A minibinder at the strand and helix of an EthD family reductase

A tryptophan on one of the target's helices is the most distinctive residue of this site, which also includes a nearby beta strand with backbone groups available for pairing. The target is an EthD family reductase from a Gammaproteobacteria bacterium, and the binder has 87 residues. All structures here are computed, and every change in binding is a prediction drawn from the modelled interface, not a measurement.

Target sequence: MLKVLVLVHRRPGLTHEEFTRGYRDEVGPAVAQNVPGVIRYAQNHHPQQRDGSDAPWDGVGELWLADLAAWQRVQEFAASPAGQAVVDLEAKYIDRSRMTILVCDEVVMKDDGAEMPRPPQPLPADSGGAGGTASGA

Starting binder sequence: GAKLEIEVEADDDTIELKQKIKYEGEEINQTIIMPRNNELFIFMLQGFFLQYAKMLAGSNIEVKLEDLKVKFEIDEDGKVEIDVEKN

Backbone model:
Amino acid sequence: MLKVLVLVHRRPGLTHEEFTRGYRDEVGPAVAQNVPGVIRYAQNHHPQQRDGSDAPWDGVGELWLADLAAWQRVQEFAASPAGQAVVDLEAKYIDRSRMTILVCDEVVMKDDGAEMPRPPQPLPADSGGAGGTASGA
Amino acid sequence: GAKLEIEVEADDDTIELKQKIKYEGEEINQTIIMPRNNELFIFMLQGFFLQYAKMLAGSNIEVKLEDLKVKFEIDEDGKVEIDVEKN
């Protein structure tokens, strides 16, 4: 199991609200519905909803991948003509000149299952990308 | 033309890989922080070169990792020289 965190900033010229809506409602569903190899995908949105100040991040995507082979499928999808629409949508909202990718060894300390507070993710999952050419960031 | 820049810093536990592509006023700049693992490092470099090859080939052309021959050479000064071929 690979855990990948992708820290992103909004594209210059977007308000925080424009980024939040686009990242959540457009990029998120596109990644969740089209990108192969991703077991789980979640987005973390910056809690401050104000424009003007440069935050240390605007969004953090979380991806769970079974192994490197799964991540390779993500990268190849992103590089394919079929993946171009997703890549373009990510570029519309995400500043690709300011991305940080963390490859993690996840250690689960507690997992209460369905009764634990879970992210309110009833709607399309938020965007996040894998490193390298992998999109979804 | 396009310009590729790669910077690598590593300690006993961590690799930090900075990858930048500049092309026709567009910039992609990714900082990857990963465990000290050579297989993962090579995988991340291969993904980066796939992205680069895609930018050069255009959006209407399919490029796959198996279509690329990628060679890495590190000189005595620590600079990385890269040769990417498409077959």

At the start, the binder's third strand pairs with the target through backbone hydrogen bonds, running from N29, T31 and I33 to target R96, M99, I101 and V103. The binder's helix lays F43 and M44 against the tryptophan, W71. Each design is made from and compared with the parent, meaning the best design so far.

The first design is Q30E+L50I. Binder Q30 grazes target M99 and I101, while L50 rests on target E76 and A79. The pair is expected to be a much weaker binder than the parent. E30 meets target I101, but I50 has no lasting contact, and binder F43 leaves target W71 and Q75. A loosened helix may explain the loss, though neither mutation can be singled out.

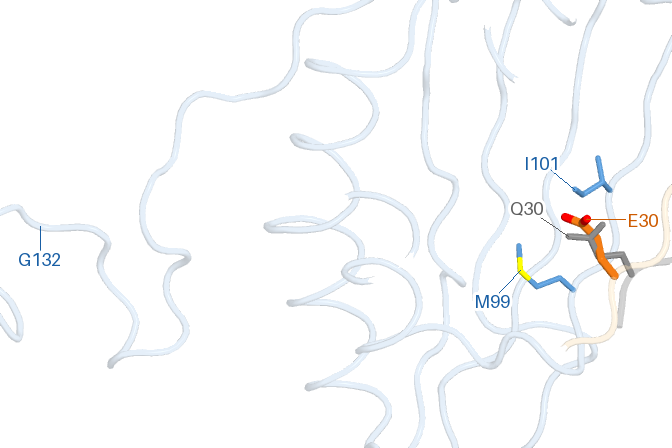
Q30E near target M99, I101 and G132, with the old side chain gray, the new one orange and target residues blue. These views use one predicted model apiece and draw its polar contacts as dashes; some don't hold up in repeat predictions, and the text doesn't count them.

Q19V+L65D changes binder Q19, which has no regular contact, and L65, which brushes target Q72 and E76. Predicted binding is essentially unchanged, and the parent stays. Neither new residue engages the target, and the binder's helix trades some contacts for others. Both positions appear peripheral.

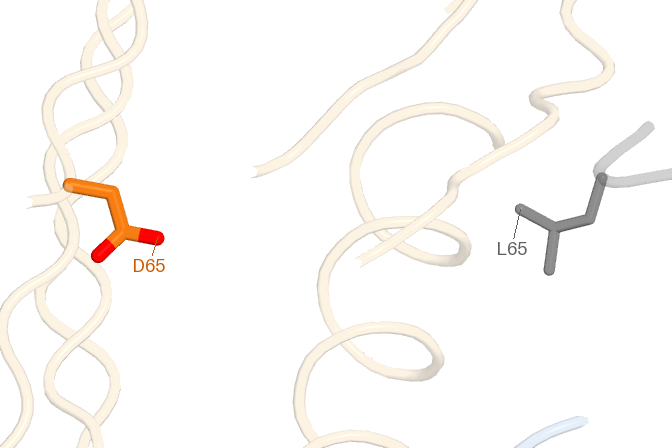
L65D, with the old binder laid onto the new pose and no target residue close enough to draw.

L50E+L65D repeats the replacement of the lightly engaged L65 and removes the leucine lying on target E76 and A79. This design is expected to bind about as well as the parent and is not kept. E50 only skims target Q75 and A79, D65 stays clear, and binder K54 loses target A79. The leucine's contacts seem dispensable.

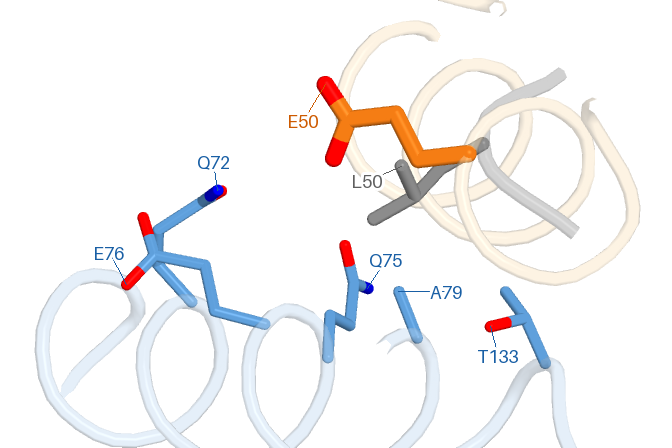
L50E beside target Q72, Q75, E76 and A79.

In I33R+F43H, the binder gives up an isoleucine that pairs with the target strand and touches L102, and a phenylalanine set among target L68, W71, Q72 and Q75. A much weaker binder is expected. R33 preserves the pairing and the L102 contact; H43 loses W71 but hydrogen-bonds to Q75 through backbone. Putting polar groups on two nonpolar surfaces may be the cost, and either could be responsible.

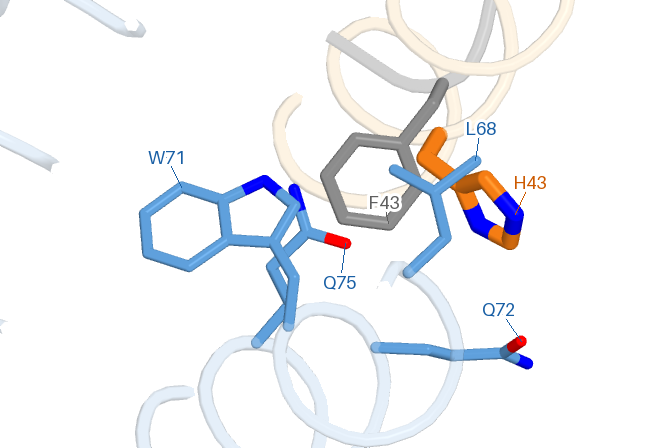
F43H among target L68, W71, Q72 and Q75.

E27R+L65Q reverses the charge of binder E27, which lies against target S97, and again alters the marginal L65. The prediction is for far weaker binding. R27 still meets S97 and Q65 is out of contact, while several outlying contacts vanish. Repulsion from nearby target R96 and R98 is plausible, but the contacts do not establish it.

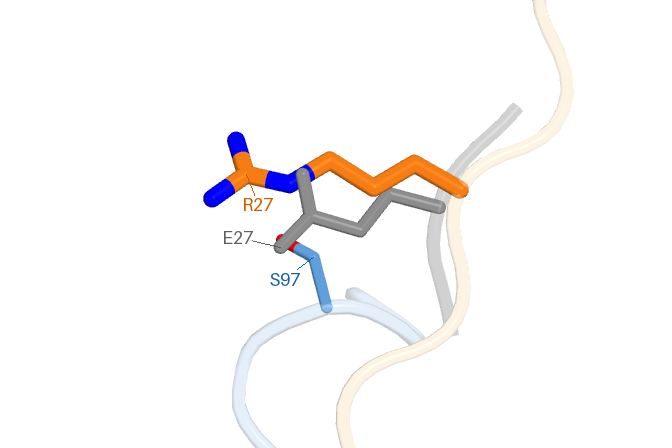
E27R next to target S97.

Q30N+M44N shortens the binder glutamine at the edge of target M99 and I101 and replaces the methionine on target W71. It is expected to be a far weaker binder. No reliable arrangement of the complex emerges, so the new contacts are unknown. An asparagine may be a poor substitute for methionine against an indole ring.

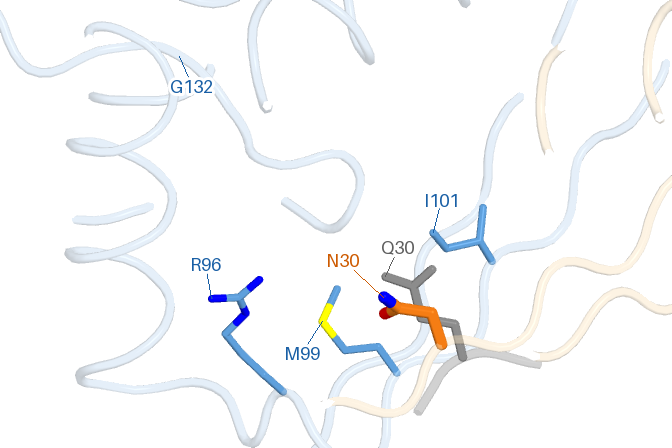
Q30N with target R96, M99, I101 and G132.

F43G+L50I removes the binder ring beside target L68 and W71 and branches the side chain facing target E76 and A79. Expected binding falls sharply. The binder's placement is too uncertain to read contacts from. Glycine offers no side chain and tends to destabilize helices, either of which could matter.

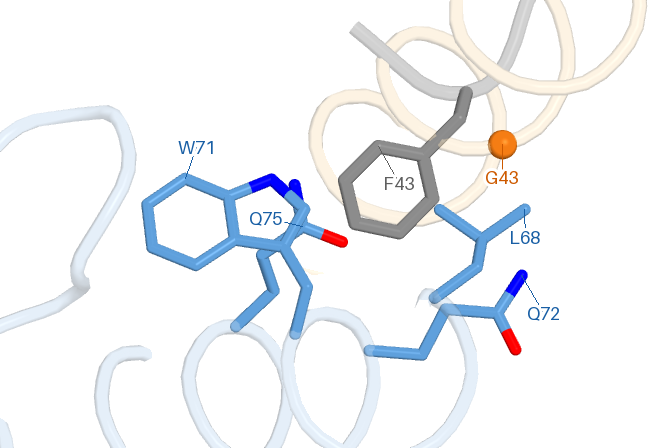
F43G with target L68, W71, Q72 and Q75.

L50I+A53S pairs the same change at binder L50, over target E76 and A79, with one at A53, which stays off the target. This design is expected to be a stronger binder and becomes the parent. The binder settles differently: I50 touches target A79, F43 gains a backbone hydrogen bond to target Q75, and K54 releases A79. S53 makes no contact. Since L50I also appears in weaker designs, the gain may depend on how the combination seats the helix.

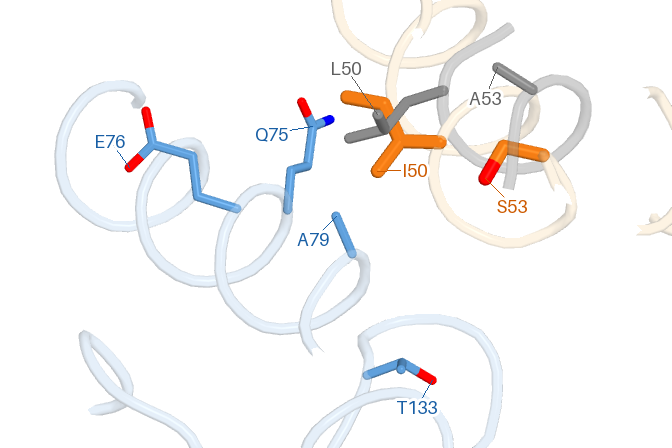
L50I and A53S with target Q75, E76, A79 and T133.

F43D+M44N replaces both binder residues that touch target W71, with F43 also reaching L68, Q72 and Q75. The expected result is a weaker binder. D43 hardly reaches the target helix, and N44 hydrogen-bonds to W71. That polar link apparently does not repay the lost nonpolar contact.

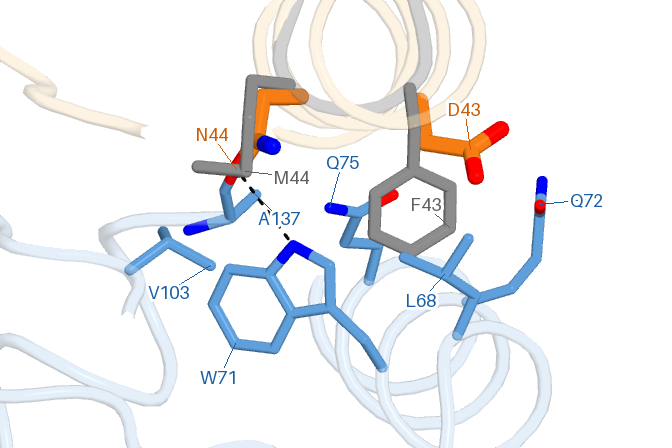
F43D and M44N near target L68, W71, Q72, Q75 and V103.

I28Y+G47L enlarges binder I28, which leans on target R96, and G47, which just approaches target Q75. Binding is predicted to weaken greatly. Y28 retains R96, and L47 presses against target W71, Q72 and Q75 as binder F43 loses its packing with Q75. The leucine may wedge the helices apart despite its added contacts, although the tyrosine could contribute.

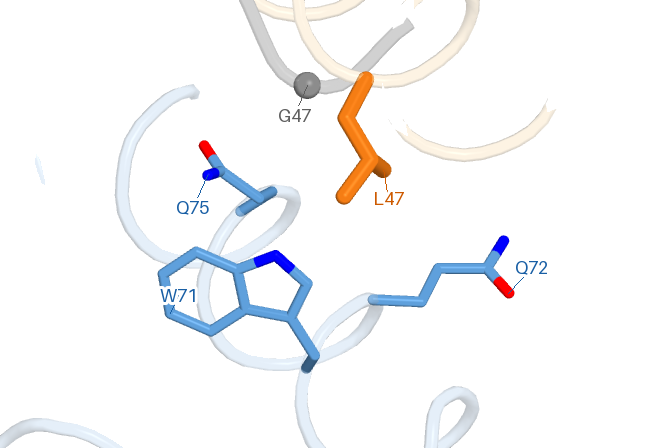
G47L against target W71, Q72 and Q75.

N29S+M34Y alters two binder strand residues: N29 pairs with target R96 and M99 and touches S97, and M34 covers target V103. This combination is expected to be a much weaker binder. Both replacements keep those contacts, while binder F43 loses its hydrogen bond to target Q75. The contacts do not account for so large a loss.

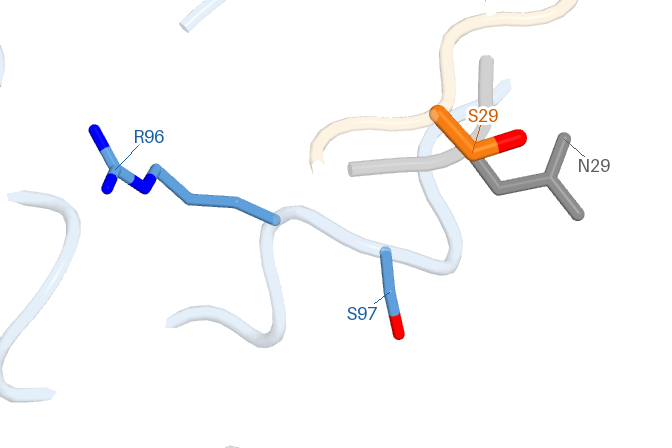
N29S beside target R96 and S97.

Q30I+F43Y changes the binder glutamine skirting target M99 and I101 and adds a hydroxyl to the ring beside target L68, W71, Q72 and Q75. Expected binding holds level, so the parent remains. I30 sits on I101, and Y43 keeps only L68. Either the changes offset each other or the ring's wider contacts are worth little.

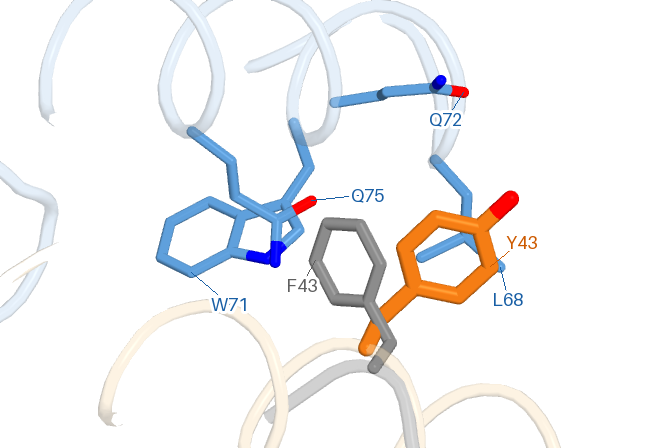
F43Y with target L68, W71, Q72 and Q75.

Q30E+Q51R revisits binder Q30, still at the fringe of target M99 and I101, and changes Q51, which touches target V87 and has a backbone hydrogen bond with target Q84. A stronger binder is expected, and both mutations are carried forward. R51 forms a salt bridge with target E90, lies against A78 and hydrogen-bonds to S135. E30 remains marginal. Binder I50 gains target Q72, Q75 and E76, while F43 loses Q75. The new charge pair is a likely source of the gain, though it is not tested alone.

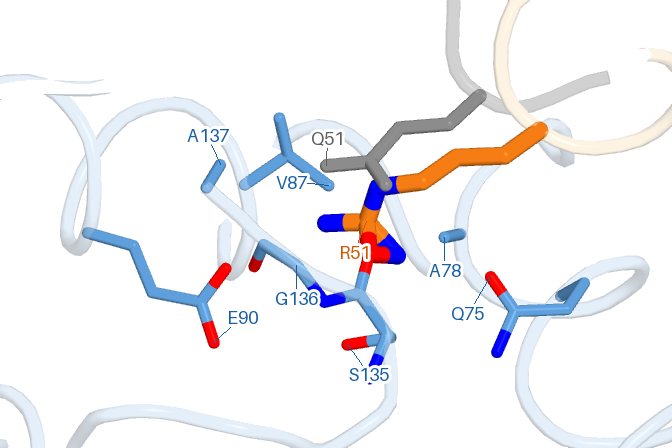
Q51R among target A78, V87, E90 and S135.

E26V+R51Y replaces two salt-bridging binder residues, E26 at target R96 and R51 at target E90. The design is expected to be a weaker binder. V26 scarcely meets R96, Y51 lies on target A78 and V87, and binder I50 loses its hold on the target helix. Nonpolar contact seems not to replace these charge pairs, whose separate values remain unknown.

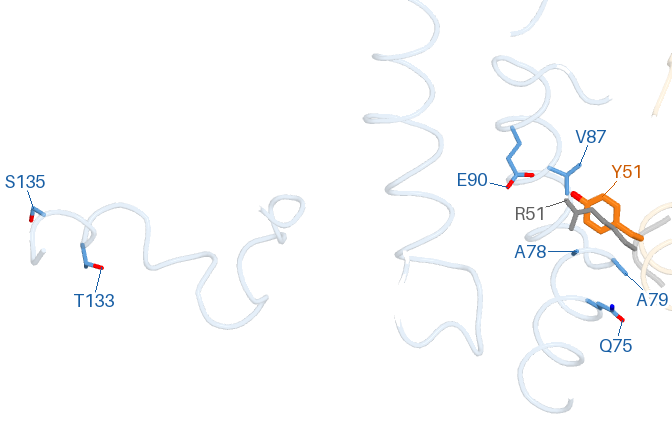
R51Y near target A78, V87, E90 and S135.

E27Y+E30L removes two binder carboxylates, one against target S97 and the other loosely beside target M99 and I101. No real change in binding is predicted, and the parent stands. Y27 keeps S97 and L30 fits more closely against M99 and I101, but binder I28 leaves target R96. Neither negative charge appears essential.

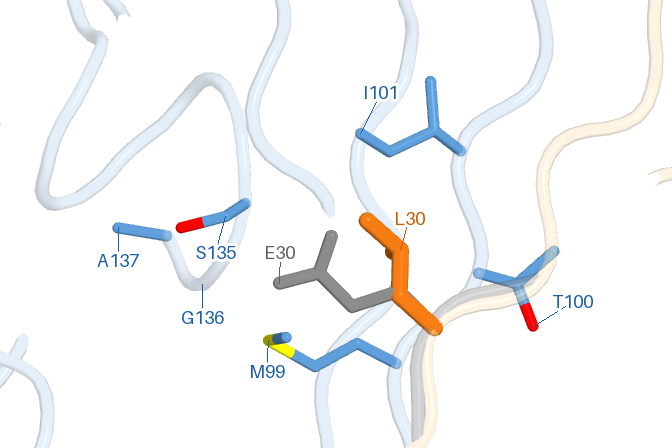
E30L beside target M99, T100, I101 and S135.

E27L+F43Y again changes the binder glutamate on target S97, together with F43, which in this parent touches only target L68. It is expected to be an equally good binder and is not adopted. L27 and Y43 keep the same partners. Position 27 thus seems to accept uncharged side chains, consistent with positive charge being the difficulty in E27R.

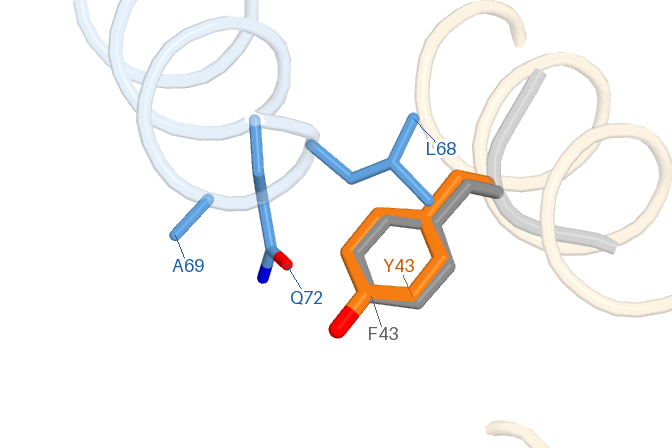
F43Y near target L68, A69 and Q72.

F43A+F49M trims the binder ring on target L68 to a methyl group and replaces F49, which does not engage the target. This one is expected to be a stronger binder and takes over as parent. A43 still touches L68, and both A43 and binder G47 gain backbone hydrogen bonds with target Q72. M49 stays out of contact. Alanine may let the helices approach while supporting helical structure better than glycine, but M49 could also act indirectly.

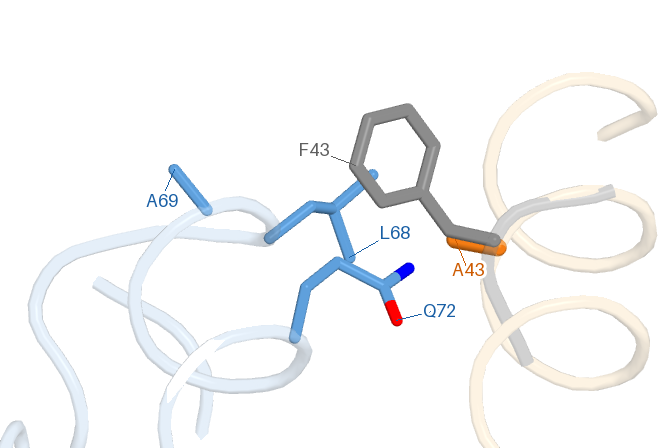
F43A near target L68, A69 and Q72.

M44L+G47I changes binder M44, now spanning target W71 and V103, and G47, whose backbone bonds with target Q72. Far weaker binding is expected, and the parent is retained. The binder moves: L44 keeps only W71, I47 meets target Q75, A43 loses L68 and Q72, and the salt bridge from binder E26 to target R96 breaks. As with G47L, bulk at position 47 probably obstructs close approach, though leucine's shorter reach at 44 may add to the loss.

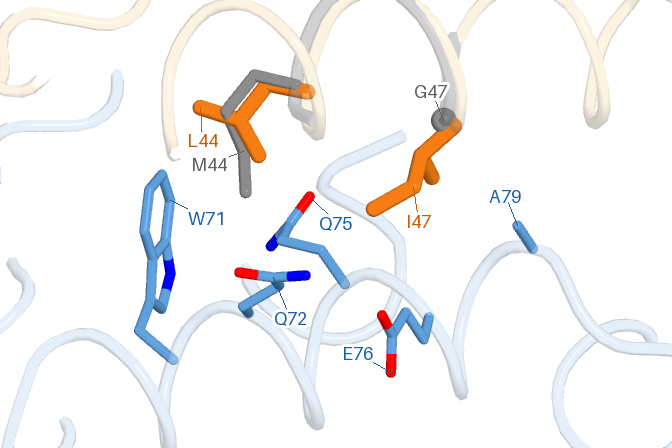
G47I and M44L with target W71, Q72, Q75, E76 and A79, the old binder laid onto the new pose.

The best design overall carries Q30E+F43A+F49M+L50I+Q51R+A53S. It is expected to be a far stronger binder than the start, and its interface is predicted with confidence.

Final binder sequence: GAKLEIEVEADDDTIELKQKIKYEGEEINETIIMPRNNELFIAMLQGFMIRYSKMLAGSNIEVKLEDLKVKFEIDEDGKVEIDVEKN

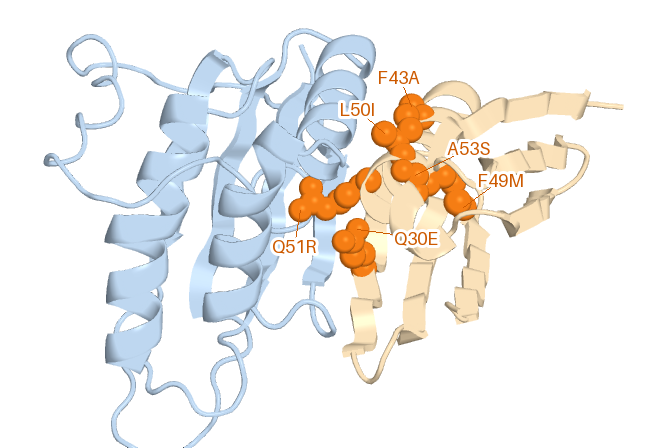
The final complex, with the target pale blue, the binder pale orange and side chains that differ from the start as orange spheres.

The predictions favor a binder that pairs a strand with this target and brings a helix close alongside. Binder N29, T31 and I33 supply the backbone pairing, while nonpolar I32, I33, M34, P35 and L40 cover target I101, L102 and V103. On the helix, the favored arrangement is alanine at 43 beside target L68, methionine at 44 reaching target W71 and V103, and glycine at 47 leaving room for target Q72. Isoleucine at 50 meets target Q75 and E76. Complementary charges flank this core, with binder E26 facing target R96 and binder R51 facing target E90. Binder positions 27, 30 and 65 accept several side chains.

The predictions argue against bulk at binder position 47, asparagine at 44, glycine, histidine or aspartate at 43, arginine at 27 or 33, and losing both salt bridges. Each warning rests on paired mutations, so it is firmest where the pattern recurs, at positions 44 and 47.